The target was the TfoX N-terminal domain-containing protein from Candidatus Staskawiczbacteria.

Target sequence, possibly a single domain: MVKDNSFYKYIIYDVLHNIQGITSKSMFGGWGIYKNGKIFAIIIENELYFKESSGNKKYFEHISSHKFSYDRKGKTIEMAYWLVPEELLENRQEIRELLEISIK

Starting nanobody, numbered sequentially along the chain: QVQLQESGGGSVQAGGSLRLSCVASGSIFDFLRVDWYRQAPGKQRELVAGIFVSGNTNYGDFVKGRFTISRDNAKNTVYLQMDSLKPEDTAVYYCAATPLRGLRSSPTYWGHGTQVTVSS

Predicted structure:
């Protein structure tokens, strides 16, 4: 199977550059991203989502983000993963701080 | 929309200690990086200490372990504990804040400052 991995490469090799302990694994038409063996983010359809934590929920609500969702059998299924808006990806200091509060 | 109020300044002998406080108004305190800057007469304003939303900290090189920054989000307050004070620490100390969203190296909000005077 051939995927366009340009966004994945951007996240791993640019956005998360020089962060210790970052690994990734292909999953469900996308990627799981781990810090020290613990999943904290997923990539689906060229969007980055951070797993909800006690440290990051209020922040994502404050910036009016939304959780990843999909439809199954006429119902909307919501996952506890918050969209990281594309403009945040351009600010490495902001992303690093958001990662820190997400994994606490 | 955020107002910052410093307190705890004053006069102290060299070798003494002071604790500065910065109280922030508004509901977004938990999402602010907060810094202490200082400015002596005729000098440029310089970073003393900063504390990120995560609790991570940094310090200006001249601090050399003498100062400690901390935050108490329940009280919307950041503290600067200053120990082993020297006459060279005499300055106006400013509290400054930067929102996490769009985080940058320069602060968005500034307090009015509090005078610290260290006599020999």

All structures and all changes in binding were computational predictions, and none was checked by experiment.

Round 1 introduced V53->H in CDR2 of the starting design, the initial template. The valine lay against target E97 and hydrogen-bonded to it through the backbone. The modelled interface deteriorated. No reliable binding pose emerged, so the cause remained unclear.

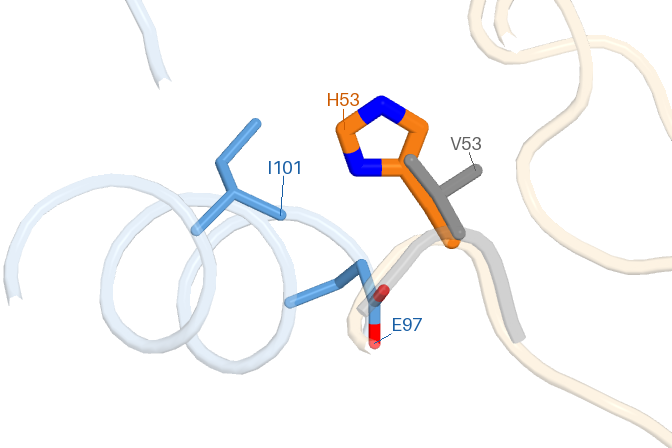
V53->H near target E97 and I101, with the old side chain gray, the new one orange and target residues blue. Each close-up shows one of several predicted models, with close polar atoms joined by dashes; the description keeps to bonds found in a majority of the models.

Round 2 combined I28->V in CDR1 with S105->N in CDR3, where the original residues only grazed target H62 and Q93, respectively. The result was a predicted loss. The variant could not be placed with confidence, which such marginal contacts did not explain.

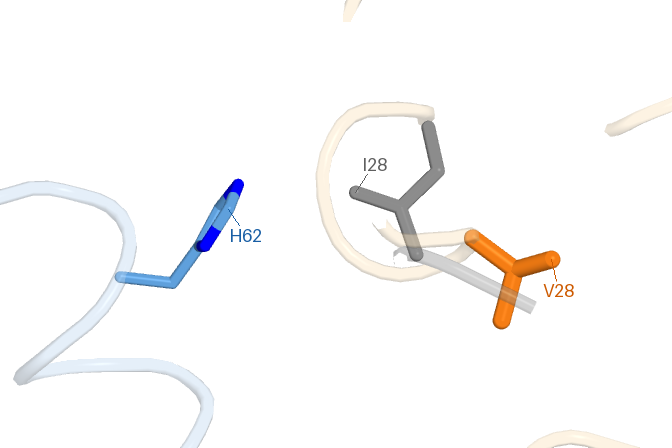
I28->V beside target H62.

Round 3 tested L103->F in CDR3. The leucine rested on target Q93 and E94, with a backbone hydrogen bond to N91. The modelled interaction became weaker and the pose uncertain. A rigid aromatic ring may have fitted less well than an aliphatic chain.

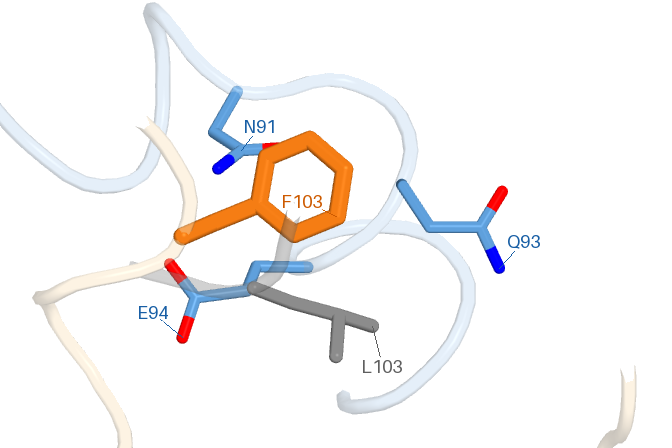
L103->F with target N91, Q93 and E94.

In round 4, S54->N replaced a CDR2 serine whose side chain hydrogen-bonded to target E97 and whose backbone bonded to E97 and K104. A loss was predicted, with no dependable pose. The longer amide perhaps could not reproduce the geometry of a short hydroxyl.

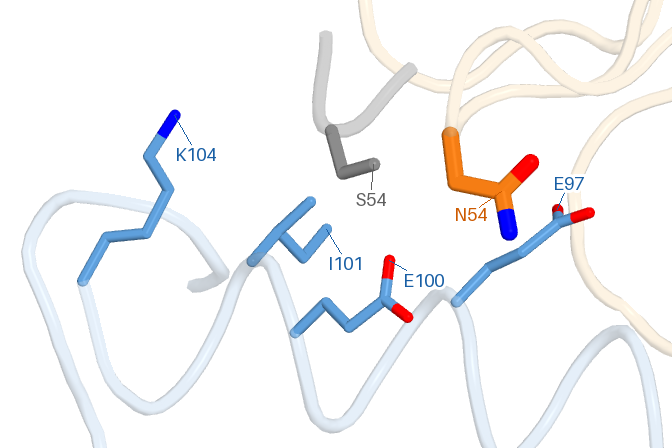
S54->N with target E97, E100, I101 and K104.

Round 5 changed the same serine by S54->Y and added R104->D in CDR3, where the arginine brushed target Q93. The modelled interface deteriorated, leaving the pose unresolved. Either bulk at position 54 or a new negative charge near a glutamate-rich surface could have been responsible.

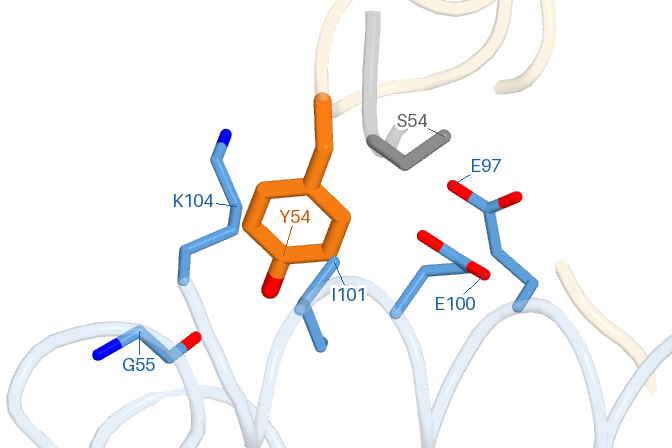
S54->Y with target G55, E97, E100, I101 and K104.

Round 6 brought together F31->I, R101->N and L103->I. Binder F31, in CDR1, lay against target K58, Y59 and H62. Binder R101, in CDR3, contacted target L88 and formed a salt bridge with E94, while binder L103 met target N91, Q93 and E94. The modelled interaction weakened, and no pose was well supported. Removing the aromatic ring or the positive charge was a plausible cause, but the three effects could not be separated.

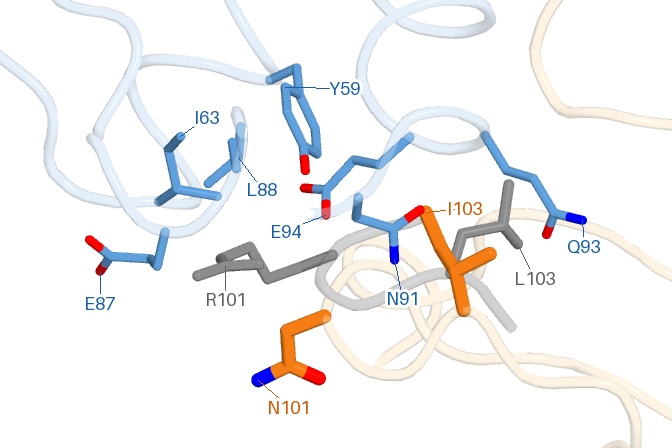
L103->I and R101->N with target Y59, I63, E87, L88, N91, Q93 and E94.

Round 7 made the mutation Y109->W at a CDR3 position with no consistent target contact. This gave a predicted gain, and the variant became the template. The tryptophan also lacked steady contact, so any benefit was presumably indirect, perhaps through the conformation of the loop.

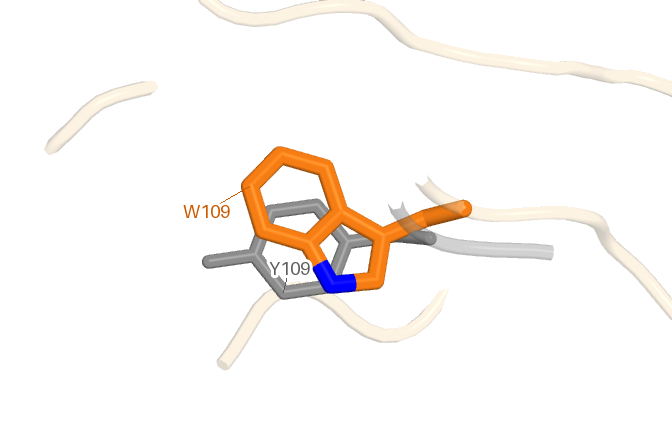
Y109->W, with no target residue close enough to be drawn.

Round 8 comprised F31->W, L100->F and S105->G. Binder F31 contacted target K58, Y59 and H62, binder L100 in CDR3 sat against target Y59, E94 and E97, and binder S105 skimmed target Q93. The modelled interface deteriorated sharply. With no trustworthy pose, crowding by the larger rings and loosening of the loop by glycine both remained possible.

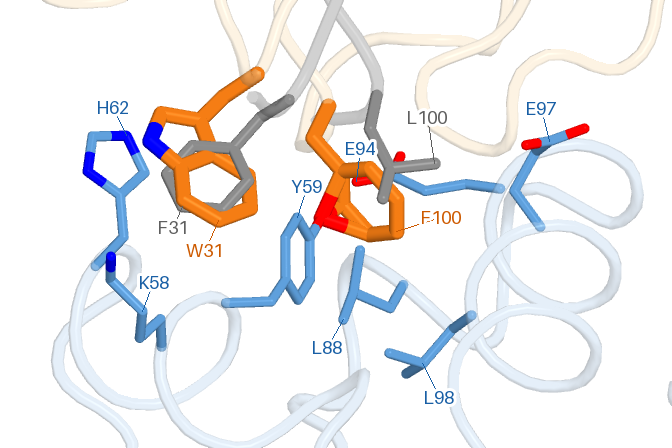
L100->F and F31->W with target K58, Y59, H62, L88, E94, E97 and L98.

Round 9 paired S54->K with G102->Y. In this template the serine touched target E100 and made a backbone hydrogen bond to E97, and the CDR3 glycine made one to E94. A large loss was predicted, and the binder found no settled position. Both small residues approached the target with their backbones, which may have left little room for long side chains.

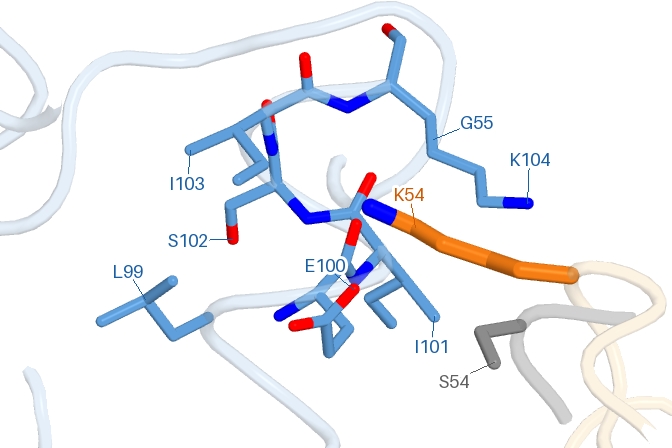
S54->K with target G55 and the stretch from L99 to K104.

Round 10 applied L100->K, R101->G and L103->F. The leucines held the contacts already described, while the arginine now formed salt bridges with target E87 and E94, touched L88 and bonded to Y59 through its backbone. The modelled interaction became much weaker, with no credible pose. Stripping CDR3 of both hydrophobic packing and the arginine's contacts probably contributed.

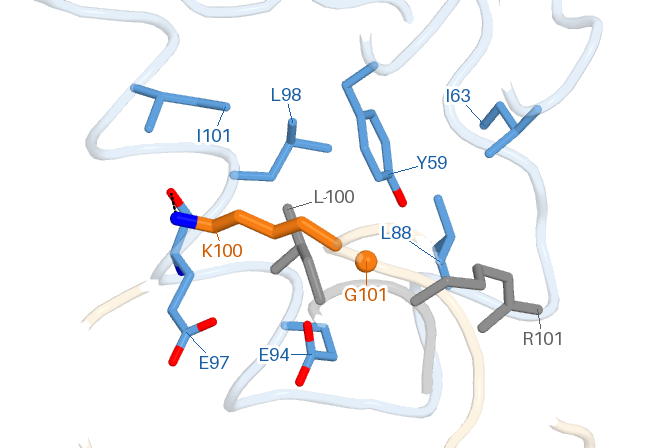
L100->K and R101->G with target Y59, I63, L88, E94, E97, L98 and I101.

In round 11, F52->H altered a CDR2 ring lying against target E97, and R101->K replaced the salt-bridging arginine. The predicted loss was large and the pose indeterminate. Lysine kept the charge but lacked arginine's broad hydrogen-bonding group, and histidine offered a smaller, more polar ring. Either might have mattered.

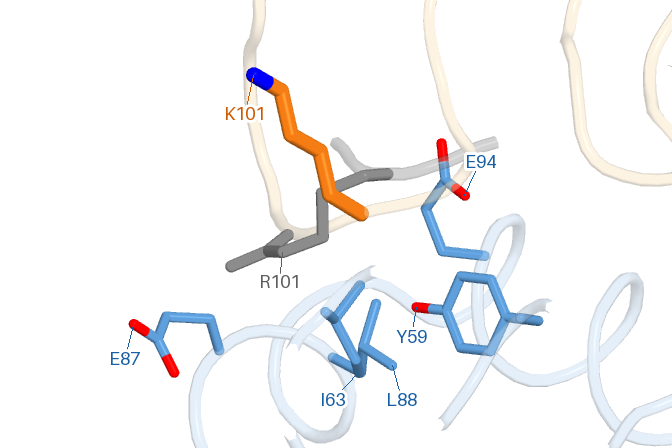
R101->K with target Y59, I63, E87, L88 and E94.

Round 12 introduced S54->P and R101->P, at residues whose backbones bonded to target E97 and Y59, respectively. The modelled interface deteriorated markedly, and no pose could be assigned reliably. Proline restricts the backbone and has no amide hydrogen to donate, so it may have disturbed either loop.

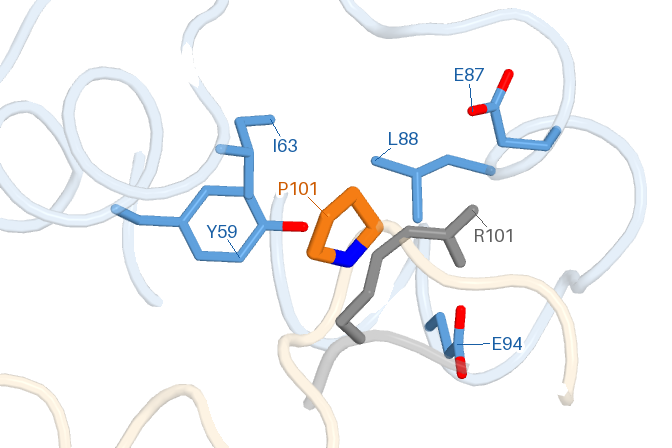
R101->P with target Y59, I63, E87, L88 and E94.

Round 13 tested V53->H on the template carrying W109, in which the valine made only a backbone hydrogen bond to target E97. The modelled interaction was far weaker. The pose was again uncertain, and the contacts offered no explanation.

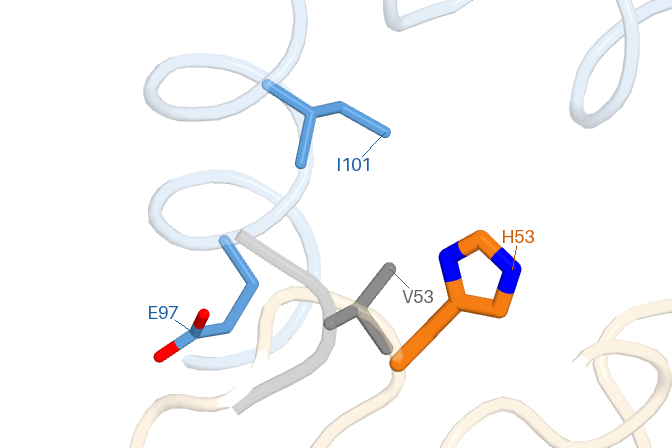
V53->H with target E97 and I101.

Round 14 combined F52->Y with V53->H, at the neighbouring residues that both met target E97. The modelled interface improved greatly, and both mutations entered the template. Binder Y52 lay across target Q93, E94 and E97 and hydrogen-bonded to E94, while binder H53 rested on target I101.

The pose also shifted. Binder I28 gained contact with target K58 and Y59, and binder D30 with target I101. Binder F31 left target K58, and binder R101 lost its bonds to target Y59 and E87. Since histidine alone had brought a predicted loss, the gain appeared to depend on the tyrosine, whose hydroxyl could pair with a glutamate as phenylalanine could not. F52->Y was not tested alone, so whether the histidine helped or was merely tolerated remained open.

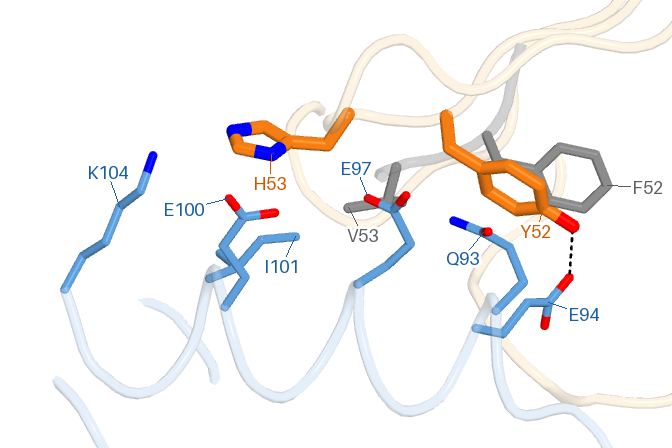
F52->Y and V53->H with target Q93, E94, E97, E100, I101 and K104.

Round 15 tested L100->W. The leucine now nestled among target Y59, E94, E97 and L98, with a backbone hydrogen bond to Y59. A large predicted loss followed, without a convincing pose. The indole was probably too big for this site, consistent with the earlier variant containing phenylalanine here.

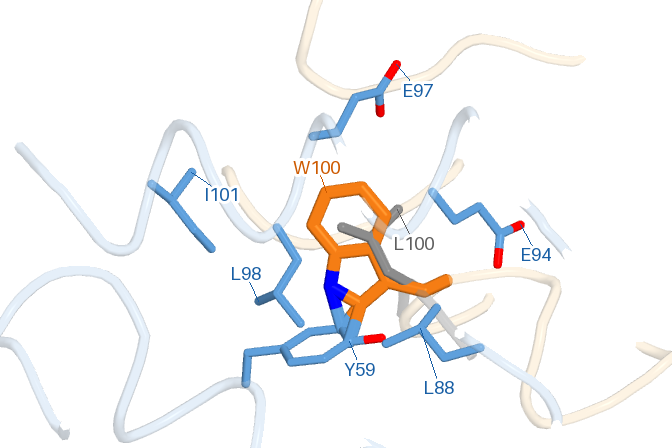
L100->W with target Y59, L88, E94, E97, L98 and I101.

Round 16 consisted of D30->F, F31->W and R101->M. Binder D30 touched target I101, binder F31 was surrounded by target G55, N56, Y59, L98 and I101, and binder R101 made a backbone hydrogen bond to target E94. The modelled interaction weakened greatly, and the binder could not be positioned with confidence. Added bulk in CDR1 or the loss of positive charge in CDR3 could each have been the cause.

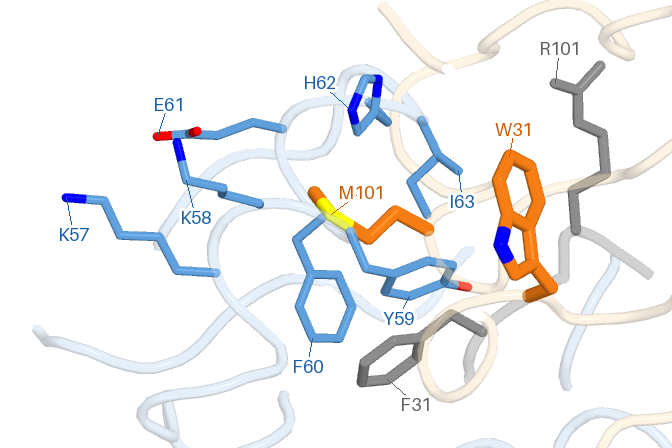
F31->W and R101->M with target residues K57 through I63.

Round 17 introduced N56->Q in CDR2 and L103->I and T108->D in CDR3. Binder N56 touched and hydrogen-bonded to target Q93, binder L103 now lay against target E87, and binder T108 had no stable contact. The predicted gain was large, and all three mutations were retained. Binder Q56 kept the contact with target Q93 but not the hydrogen bond, binder I103 stayed against target E87, and binder D108 formed a hydrogen bond to target H62. This new carboxylate–histidine pairing was a plausible source of the gain, although no mutation was isolated.

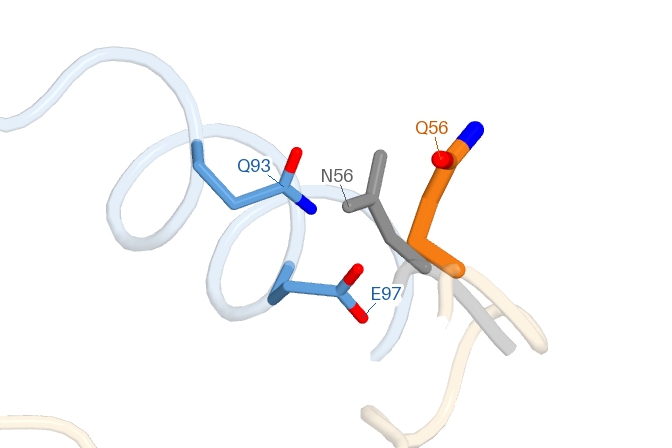
N56->Q with target Q93 and E97.

This variant was the best overall, with a confidently modelled interface and a large predicted gain over the start. It carried F52->Y, V53->H, N56->Q, L103->I, T108->D and Y109->W.

Final sequence: QVQLQESGGGSVQAGGSLRLSCVASGSIFDFLRVDWYRQAPGKQRELVAGIYHSGQTNYGDFVKGRFTISRDNAKNTVYLQMDSLKPEDTAVYYCAATPLRGIRSSPDWWGHGTQVTVSS

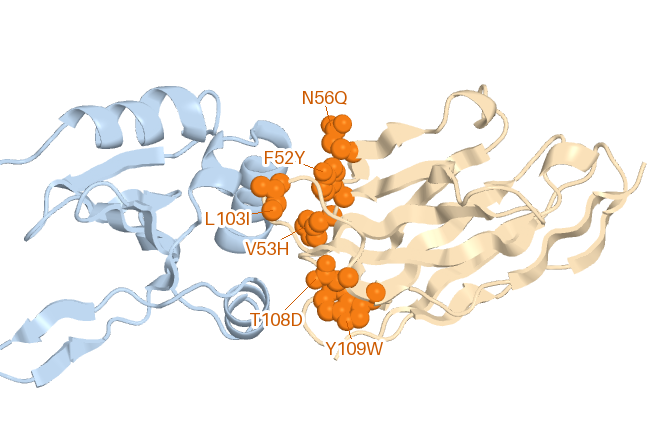
The final complex, with the target pale blue, the binder pale orange and side chains differing from the start as orange spheres.

Overall, the predictions favored close-fitting hydrophobic side chains around target Y59, L98 and I101, chiefly binder F31 and L100, supported by binder I28 and P99. Target E94 and E97 called for hydrogen-bonding partners, supplied by a tyrosine at binder position 52, a small serine at 54 and the backbones of binder H53, R101 and G102. Target H62 was met by an aspartate at binder position 108 and, in the final pose, a tryptophan at 109, while an aliphatic residue suited position 103.

The predictions argued against enlarging binder S54 or L100, against phenylalanine at 103, and against histidine at 53 without tyrosine at 52. Every variant that replaced binder F31, R101 or G102 also brought a predicted loss, but always alongside other mutations, so the case for keeping those residues was less direct.